# Recognition of DUF5405 by a helical minibinder

The DUF5405 domain-containing protein of Enterobacter poses a problem of mixed chemistry. Its largely helical site sets aromatic and aliphatic side chains beside acids and lysines, so a partner must cover nonpolar surface while leaving charged groups either paired or in water.

The target sequence, which may be one domain of the protein: MKLNIEVGSKYVITGTKFDLVLSEKKTVTDEKSKNFGNEIVSRLGYFSTFDKLVKELCHKEILESEAQSLAELKTHIDDLSIELAEGVNDFLERAQ

The starting design, an 82-residue minibinder that meets the target with two helices: SEEEEENLEIGIEILDAIIEQRKEIREELREALEEDEGNSSILRAYISAVGKLISRFRSQRSSVRRRLRRARRRRDDDDDDQ

Predicted complex (target, then binder):
């Protein structure tokens, strides 16, 4: 079975024979692109373990956060963890 | 089936990673609490919230572990009947 775990609407975790792949989902906003309005998947990195992948995902979300307070940042990162756990649940339900 | 067991094992592995990351963050917050008593109320609230998430994720992991054990028993029973 092919690994595919969606993390919220923004990320997906897949695999190759050797690595875990973290990717970002983006909607094409260039009106002149043949993919305008379509969702594409951009690879962010390759990881040997889920520990490394989860840490990188969290780090990226911290760096890109528009939170205006420590409370908002903490809530955002906690929500990311919940989205990841929900992604696992959804993957396991689809694989059944 | 073997595929079902593999998927459940992957789920457990990811939940393990999430739980470990949350535990590391909680420890960092505890260290900050020891060094900055002026912010102790806010830091205690953060520590409590992370603890609740860890409990939630551990419960989810336990549920997946039980599903894995059940899947393994079904395969063993099918093999014995064959």
């Amino acid at each position: 079975m092919k690994l595919n775990i969606e993390v919220g609407s923004k990320y997906v975790i897949t695999g190759t024979k050797f690595d875990l792949v973290l990717s970002e989902k983006k909607t094409v906003t260039d009106e002149k692109s043949k993919n305008f309005g379509n969702e594409i998947v951009s690879r962010l990195g390759y990881f040997s373990t889920f520990d490394k992948l989860v840490k990188e995902l969290c780090h990226k979300e911290i760096l890109e956060s528009e939170a205006q307070s420590l409370a908002e940042l903490k809530t955002h990162i906690d929500d990311l963890s919940i989205e990841l756990a929900e992604g696992v649940n959804d993957f396991l339900e689809r694989a059944q | 089936s073997e595929e079902e067991e593999e998927n459940l094992e992957i789920g457990i592995e990811i939940l393990d990673a999430i739980i470990e990351q949350r535990k590391e963050i909680r420890e960092e917050l505890r260290e900050a609490l020891e060094e900055d008593e002026g912010n102790s109320s806010i830091l205690r609230a953060y520590i409590s919230a992370v603890g609740k998430l860890i409990s939630r994720f551990r419960s989810q992991r336990s549920s997946v572990r039980r599903r894995l054990r059940r899947a393994r028993r079904r395969r063993d029973d099918d093999d014995d009947d064959q």

All structures and outcomes here are computed, and none has been confirmed by experiment. Each variant is made from and compared with the parent sequence, meaning the best design so far.

## The second helix beside target K74

V50→K changes a valine on the binder's second helix that only grazes target K74. The variant ranks lower and is set aside. The lysine packs against target D78 and forms a salt bridge with it, but placing a positive charge near K74 may cost more than the new pair returns.

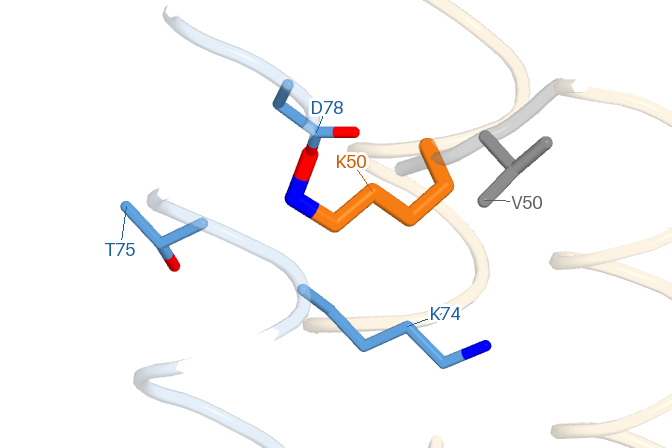
V50→K beside target K74, T75 and D78, with the old side chain in gray, the new one in orange and target residues in blue. Throughout, dashed lines are the polar contacts of just the one model drawn; the text follows the consensus of the predictions, so the two can differ.

V50→T replaces the same valine, at the fringe of target K74, with a residue of similar shape. Predicted binding is improved, and T50 enters the parent sequence. Threonine hydrogen-bonds to K74, which suggests that a small, neutral polar group suits this charged neighbor.

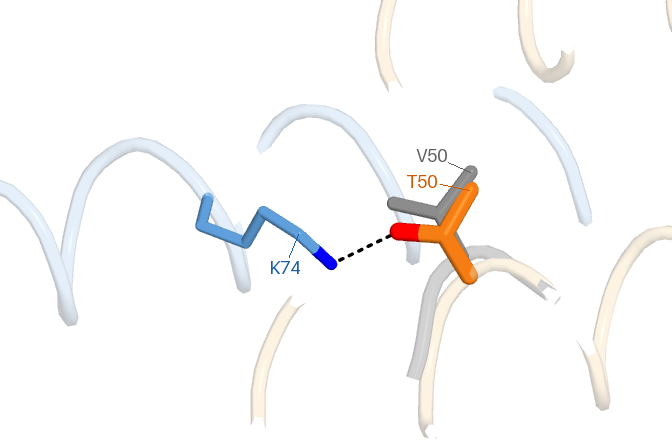
V50→T beside target K74.

## The middle of the first helix

I14→Q puts an amide where the binder's isoleucine packs against target F50, L84 and V88. Predicted affinity is much lower, and the parent sequence stands. No reliable bound arrangement emerges, plausibly because the amide would have to shed water in a pocket that offers few hydrogen bonds in return.

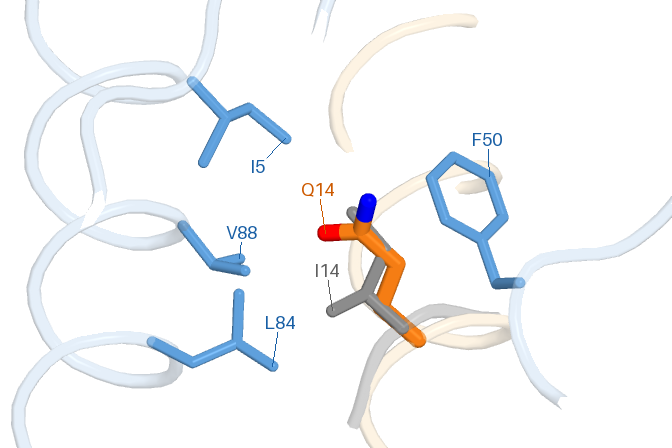
I14→Q laid onto the parent sequence's pose, with target I5, F50, L84 and V88.

Q21→F exchanges a binder glutamine resting on target C58 for an aromatic residue. Predicted binding is essentially unchanged, and the mutation is not kept. The ring touches target C58 and I77, and binder E24 gains a salt bridge with target K55. However, binder I14 loses target L84 and binder T50 loses its hydrogen bond, so gains and losses may cancel.

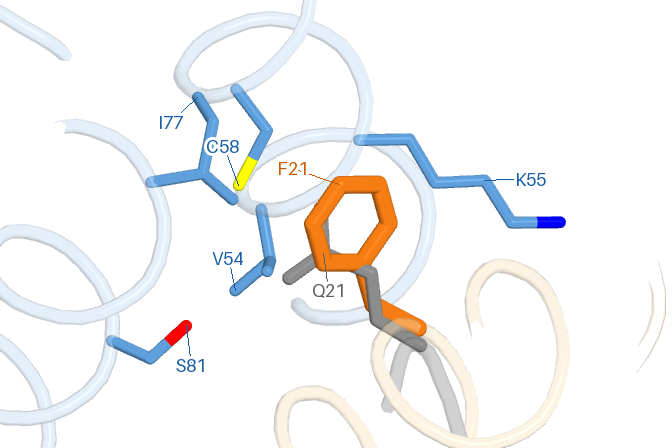
Q21→F among target V54, K55, C58, I77 and S81.

I18→E introduces an acid where the binder covers target L84 and A85. This variant is expected to be a much weaker binder and is dropped. The glutamate instead packs against target S81 and hydrogen-bonds to it, while binder F57 loses contact with target I82. The polar bond probably cannot repay the loss of hydrophobic packing.

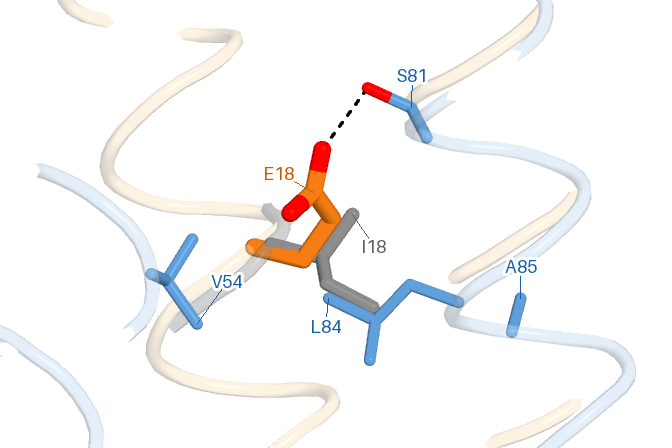
I18→E with target V54, S81, L84 and A85.

Q21→E turns the binder's amide beside target C58 into a carboxylate. The variant ranks about level with the parent sequence, which keeps Q21. Glutamate touches target V54 and C58, binder E24 pairs with target K55, and binder Q60 settles against target A85. These added contacts bring no evident benefit, and position 21 appears tolerant of quite different chemistry.

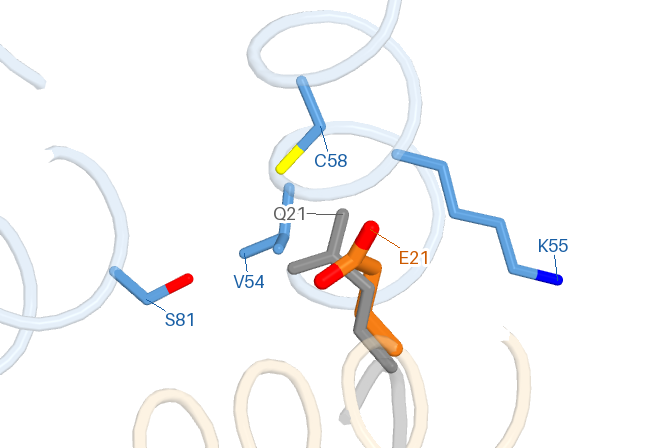
Q21→E with target V54, K55, C58 and S81.

## The second helix along target A85 to L92

V64→W enlarges a binder valine that lies against target L92. The mutation is predicted to impair binding severely and is discarded. Tryptophan reaches target V88, N89 and L92, and binder E4 gains a hydrogen bond to target Q96, but binder Q60 loses its bond to the backbone of target A85. The bulky ring may disturb the fit one helical turn away.

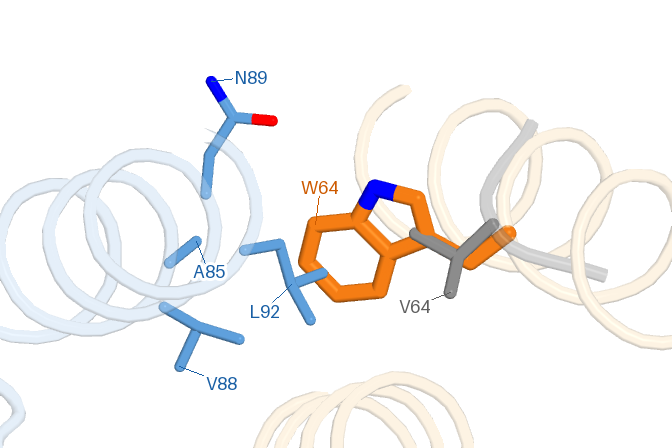
V64→W near target A85, V88, N89 and L92.

Q60→S shortens the binder side chain that hydrogen-bonds to the backbone of target A85. Predicted binding is reduced, so glutamine stays. Serine makes no persistent contact with the target, presumably because its hydroxyl cannot span the gap.

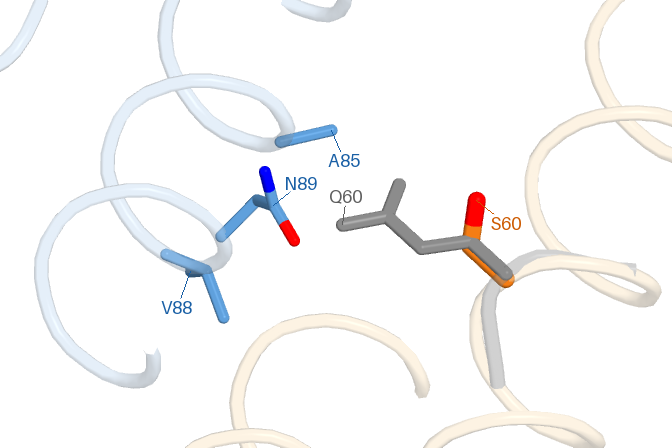
Q60→S opposite target A85, V88 and N89.

## The flanks of the first helix

R22→A trims a binder arginine that forms a salt bridge with target D78 and meets target S81 through both packing and a hydrogen bond. The variant ranks far lower and is not retained. It cannot be placed on the target with confidence, which suggests that the arginine's polar contacts help locate the helix.

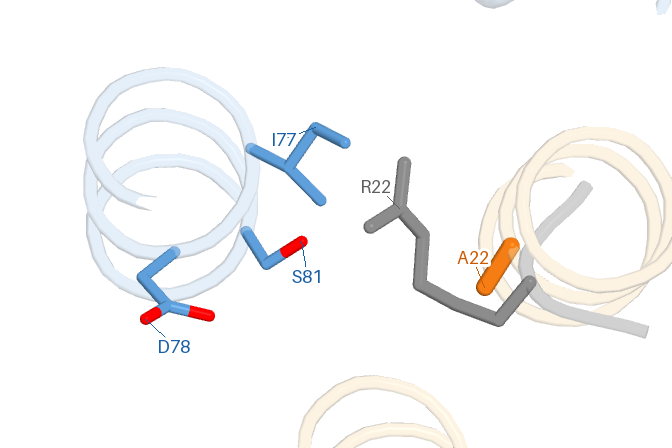
R22→A with target I77, D78 and S81.

E13→F substitutes a ring for the binder glutamate lying against target F50. Predicted affinity is lower, and E13 remains. Phenylalanine touches the same target residue, so the contacts do not explain the decline.

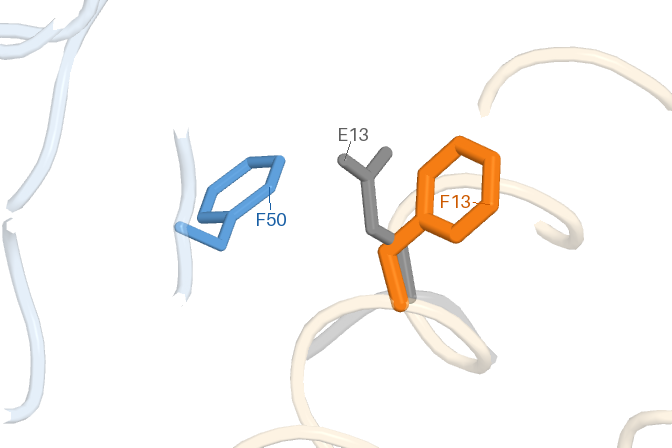
E13→F beside target F50.

L29→A shrinks a binder leucine that merely brushes target K74. Predicted binding is greatly reduced, and the leucine is kept. Alanine has no lasting target contact. Binder Y46 loses its packing against target A71 and binder T50 its bond to target K74, although binder Q21 gains target V54 and K55, and binder E24 pairs with K55. The leucine may act indirectly, bracing the binder's helices against each other.

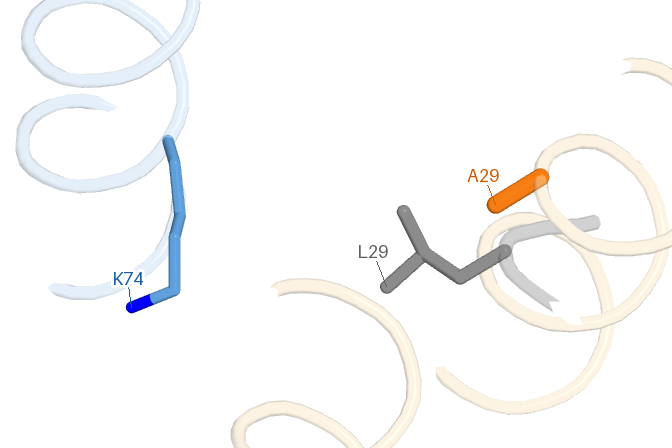
L29→A near target K74.

R22→L places a sizable nonpolar residue where the binder's arginine engages target D78 and S81. A much weaker binder is expected, and the parent sequence is unaltered. As with alanine, the modelled placement is uncertain. Hydrophobic bulk apparently cannot replace the reach, charge and hydrogen bonding of arginine.

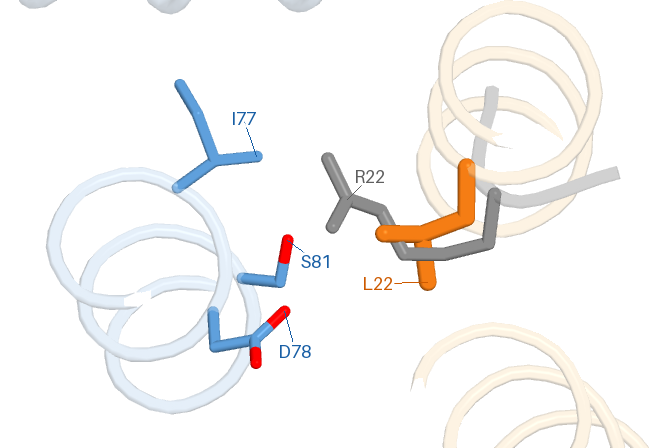
R22→L with target I77, D78 and S81.

## The nonpolar surface from target F50 to L92

A17→R puts a long, charged side chain where the binder's alanine fits against target F50, D51 and V54. The variant ranks far lower and is left behind. Arginine retains only the contact with D51, without a salt bridge, and binder Q21 loses target C58. The helices probably approach too closely here to admit so large a residue.

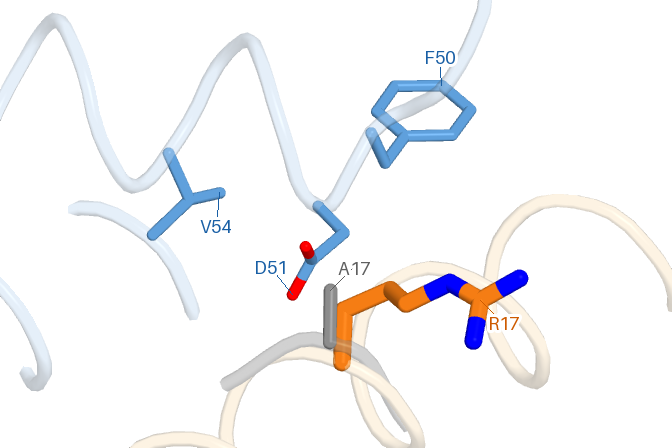
A17→R among target F50, D51 and V54.

L8→F makes the binder residue resting on target L92 aromatic. Predicted binding is about the same, and L8 stays. Phenylalanine also rests on L92, so either hydrophobic shape seems adequate for this contact.

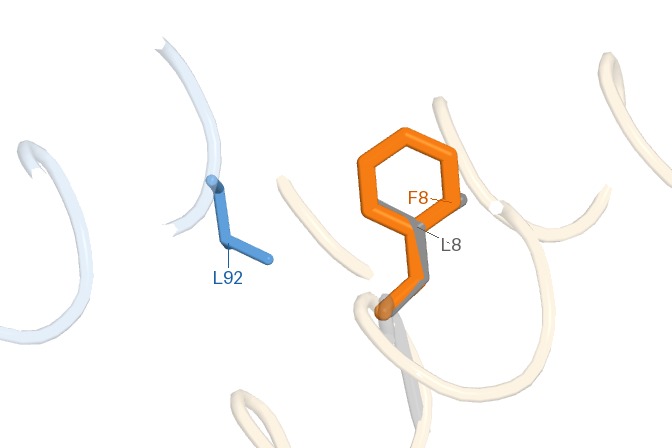
L8→F beside target L92.

I14→L moves the branch point of the binder side chain that meets target F50, L84 and V88. Predicted affinity is much higher, and L14 joins T50 in the parent sequence. Leucine keeps F50 and V88 and trades L84 for I5, on a target strand. Binder L15 now reaches target V88, binder Q21 reaches target V54, and binder Q60 hydrogen-bonds to target N89, while binder Y46 gives up its packing against target A71. Taken with the glutamine variant, this suggests a pocket that selects for both nonpolar character and shape, with leucine letting the binder seat better.

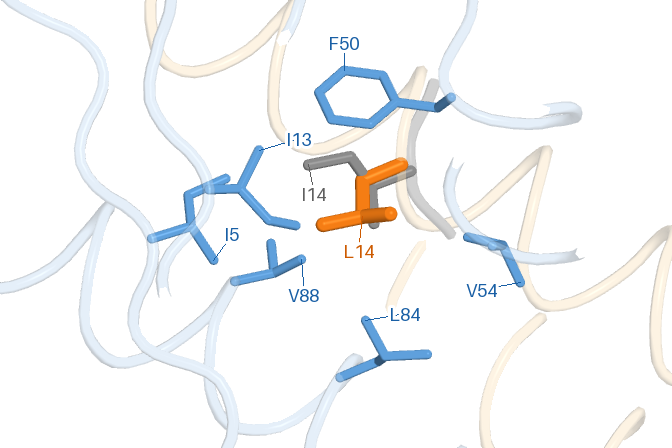
I14→L among target I5, I13, F50, V54, L84 and V88.

## The second helix over target D78 and I82

L53→F enlarges a binder leucine packed against target D78 and I82. The mutation is predicted to impair binding sharply and is not adopted. The ring keeps both contacts, but nearby binder residues lose theirs: R22 its packing against target S81, T50 its bond to target K74, and R56 its packing against target I82. Crowding of these neighbors is a likely cause.

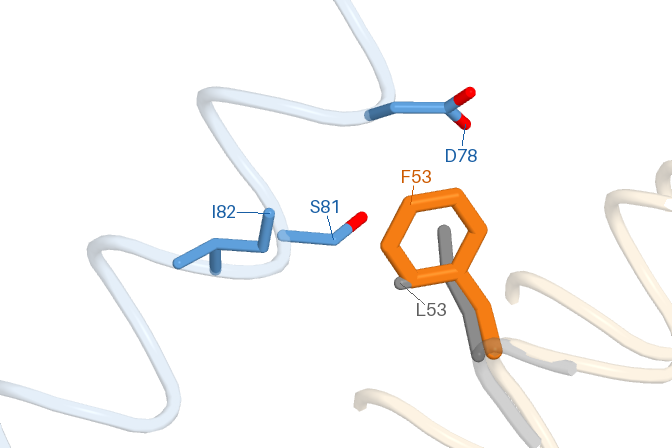
L53→F with target D78, S81 and I82.

## The assembled interface

The best design overall is V50→T/I14→L, which ranks far higher than the starting design in predicted binding.

Its sequence: SEEEEENLEIGIELLDAIIEQRKEIREELREALEEDEGNSSILRAYISATGKLISRFRSQRSSVRRRLRRARRRRDDDDDDQ

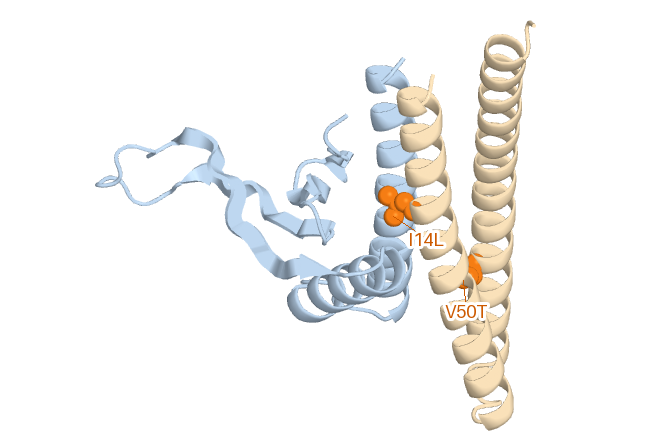
The whole complex, with the target in pale blue, the binder in pale orange and the side chains of V50→T/I14→L as orange spheres.

The predictions favor a closely fitted hydrophobic center on the binder's first helix: leucine at 14 against target I5, F50 and V88, a nonpolar residue such as isoleucine at 18 over target L84 and A85, and a small residue at 17. Around it they favor polar groups of suitable reach, with arginine at 22 for target D78, threonine at 50 for target K74, and glutamine at 60 for target N89 and the backbone of A85. Binder L29 is worth keeping despite its slight target contact. Binder Y46, R56 and F57 also line the modelled interface, though no variant tests them, while positions 8 and 21 tolerate the replacements tried.

The predictions disfavor polar or charged residues in the center, lysine at binder position 50, shorter side chains at 22, 29 and 60, and aromatic rings at 13, 53 and 64. On this target, a side chain that preserves the fit of its neighbors is generally expected to serve better than one that simply touches more surface.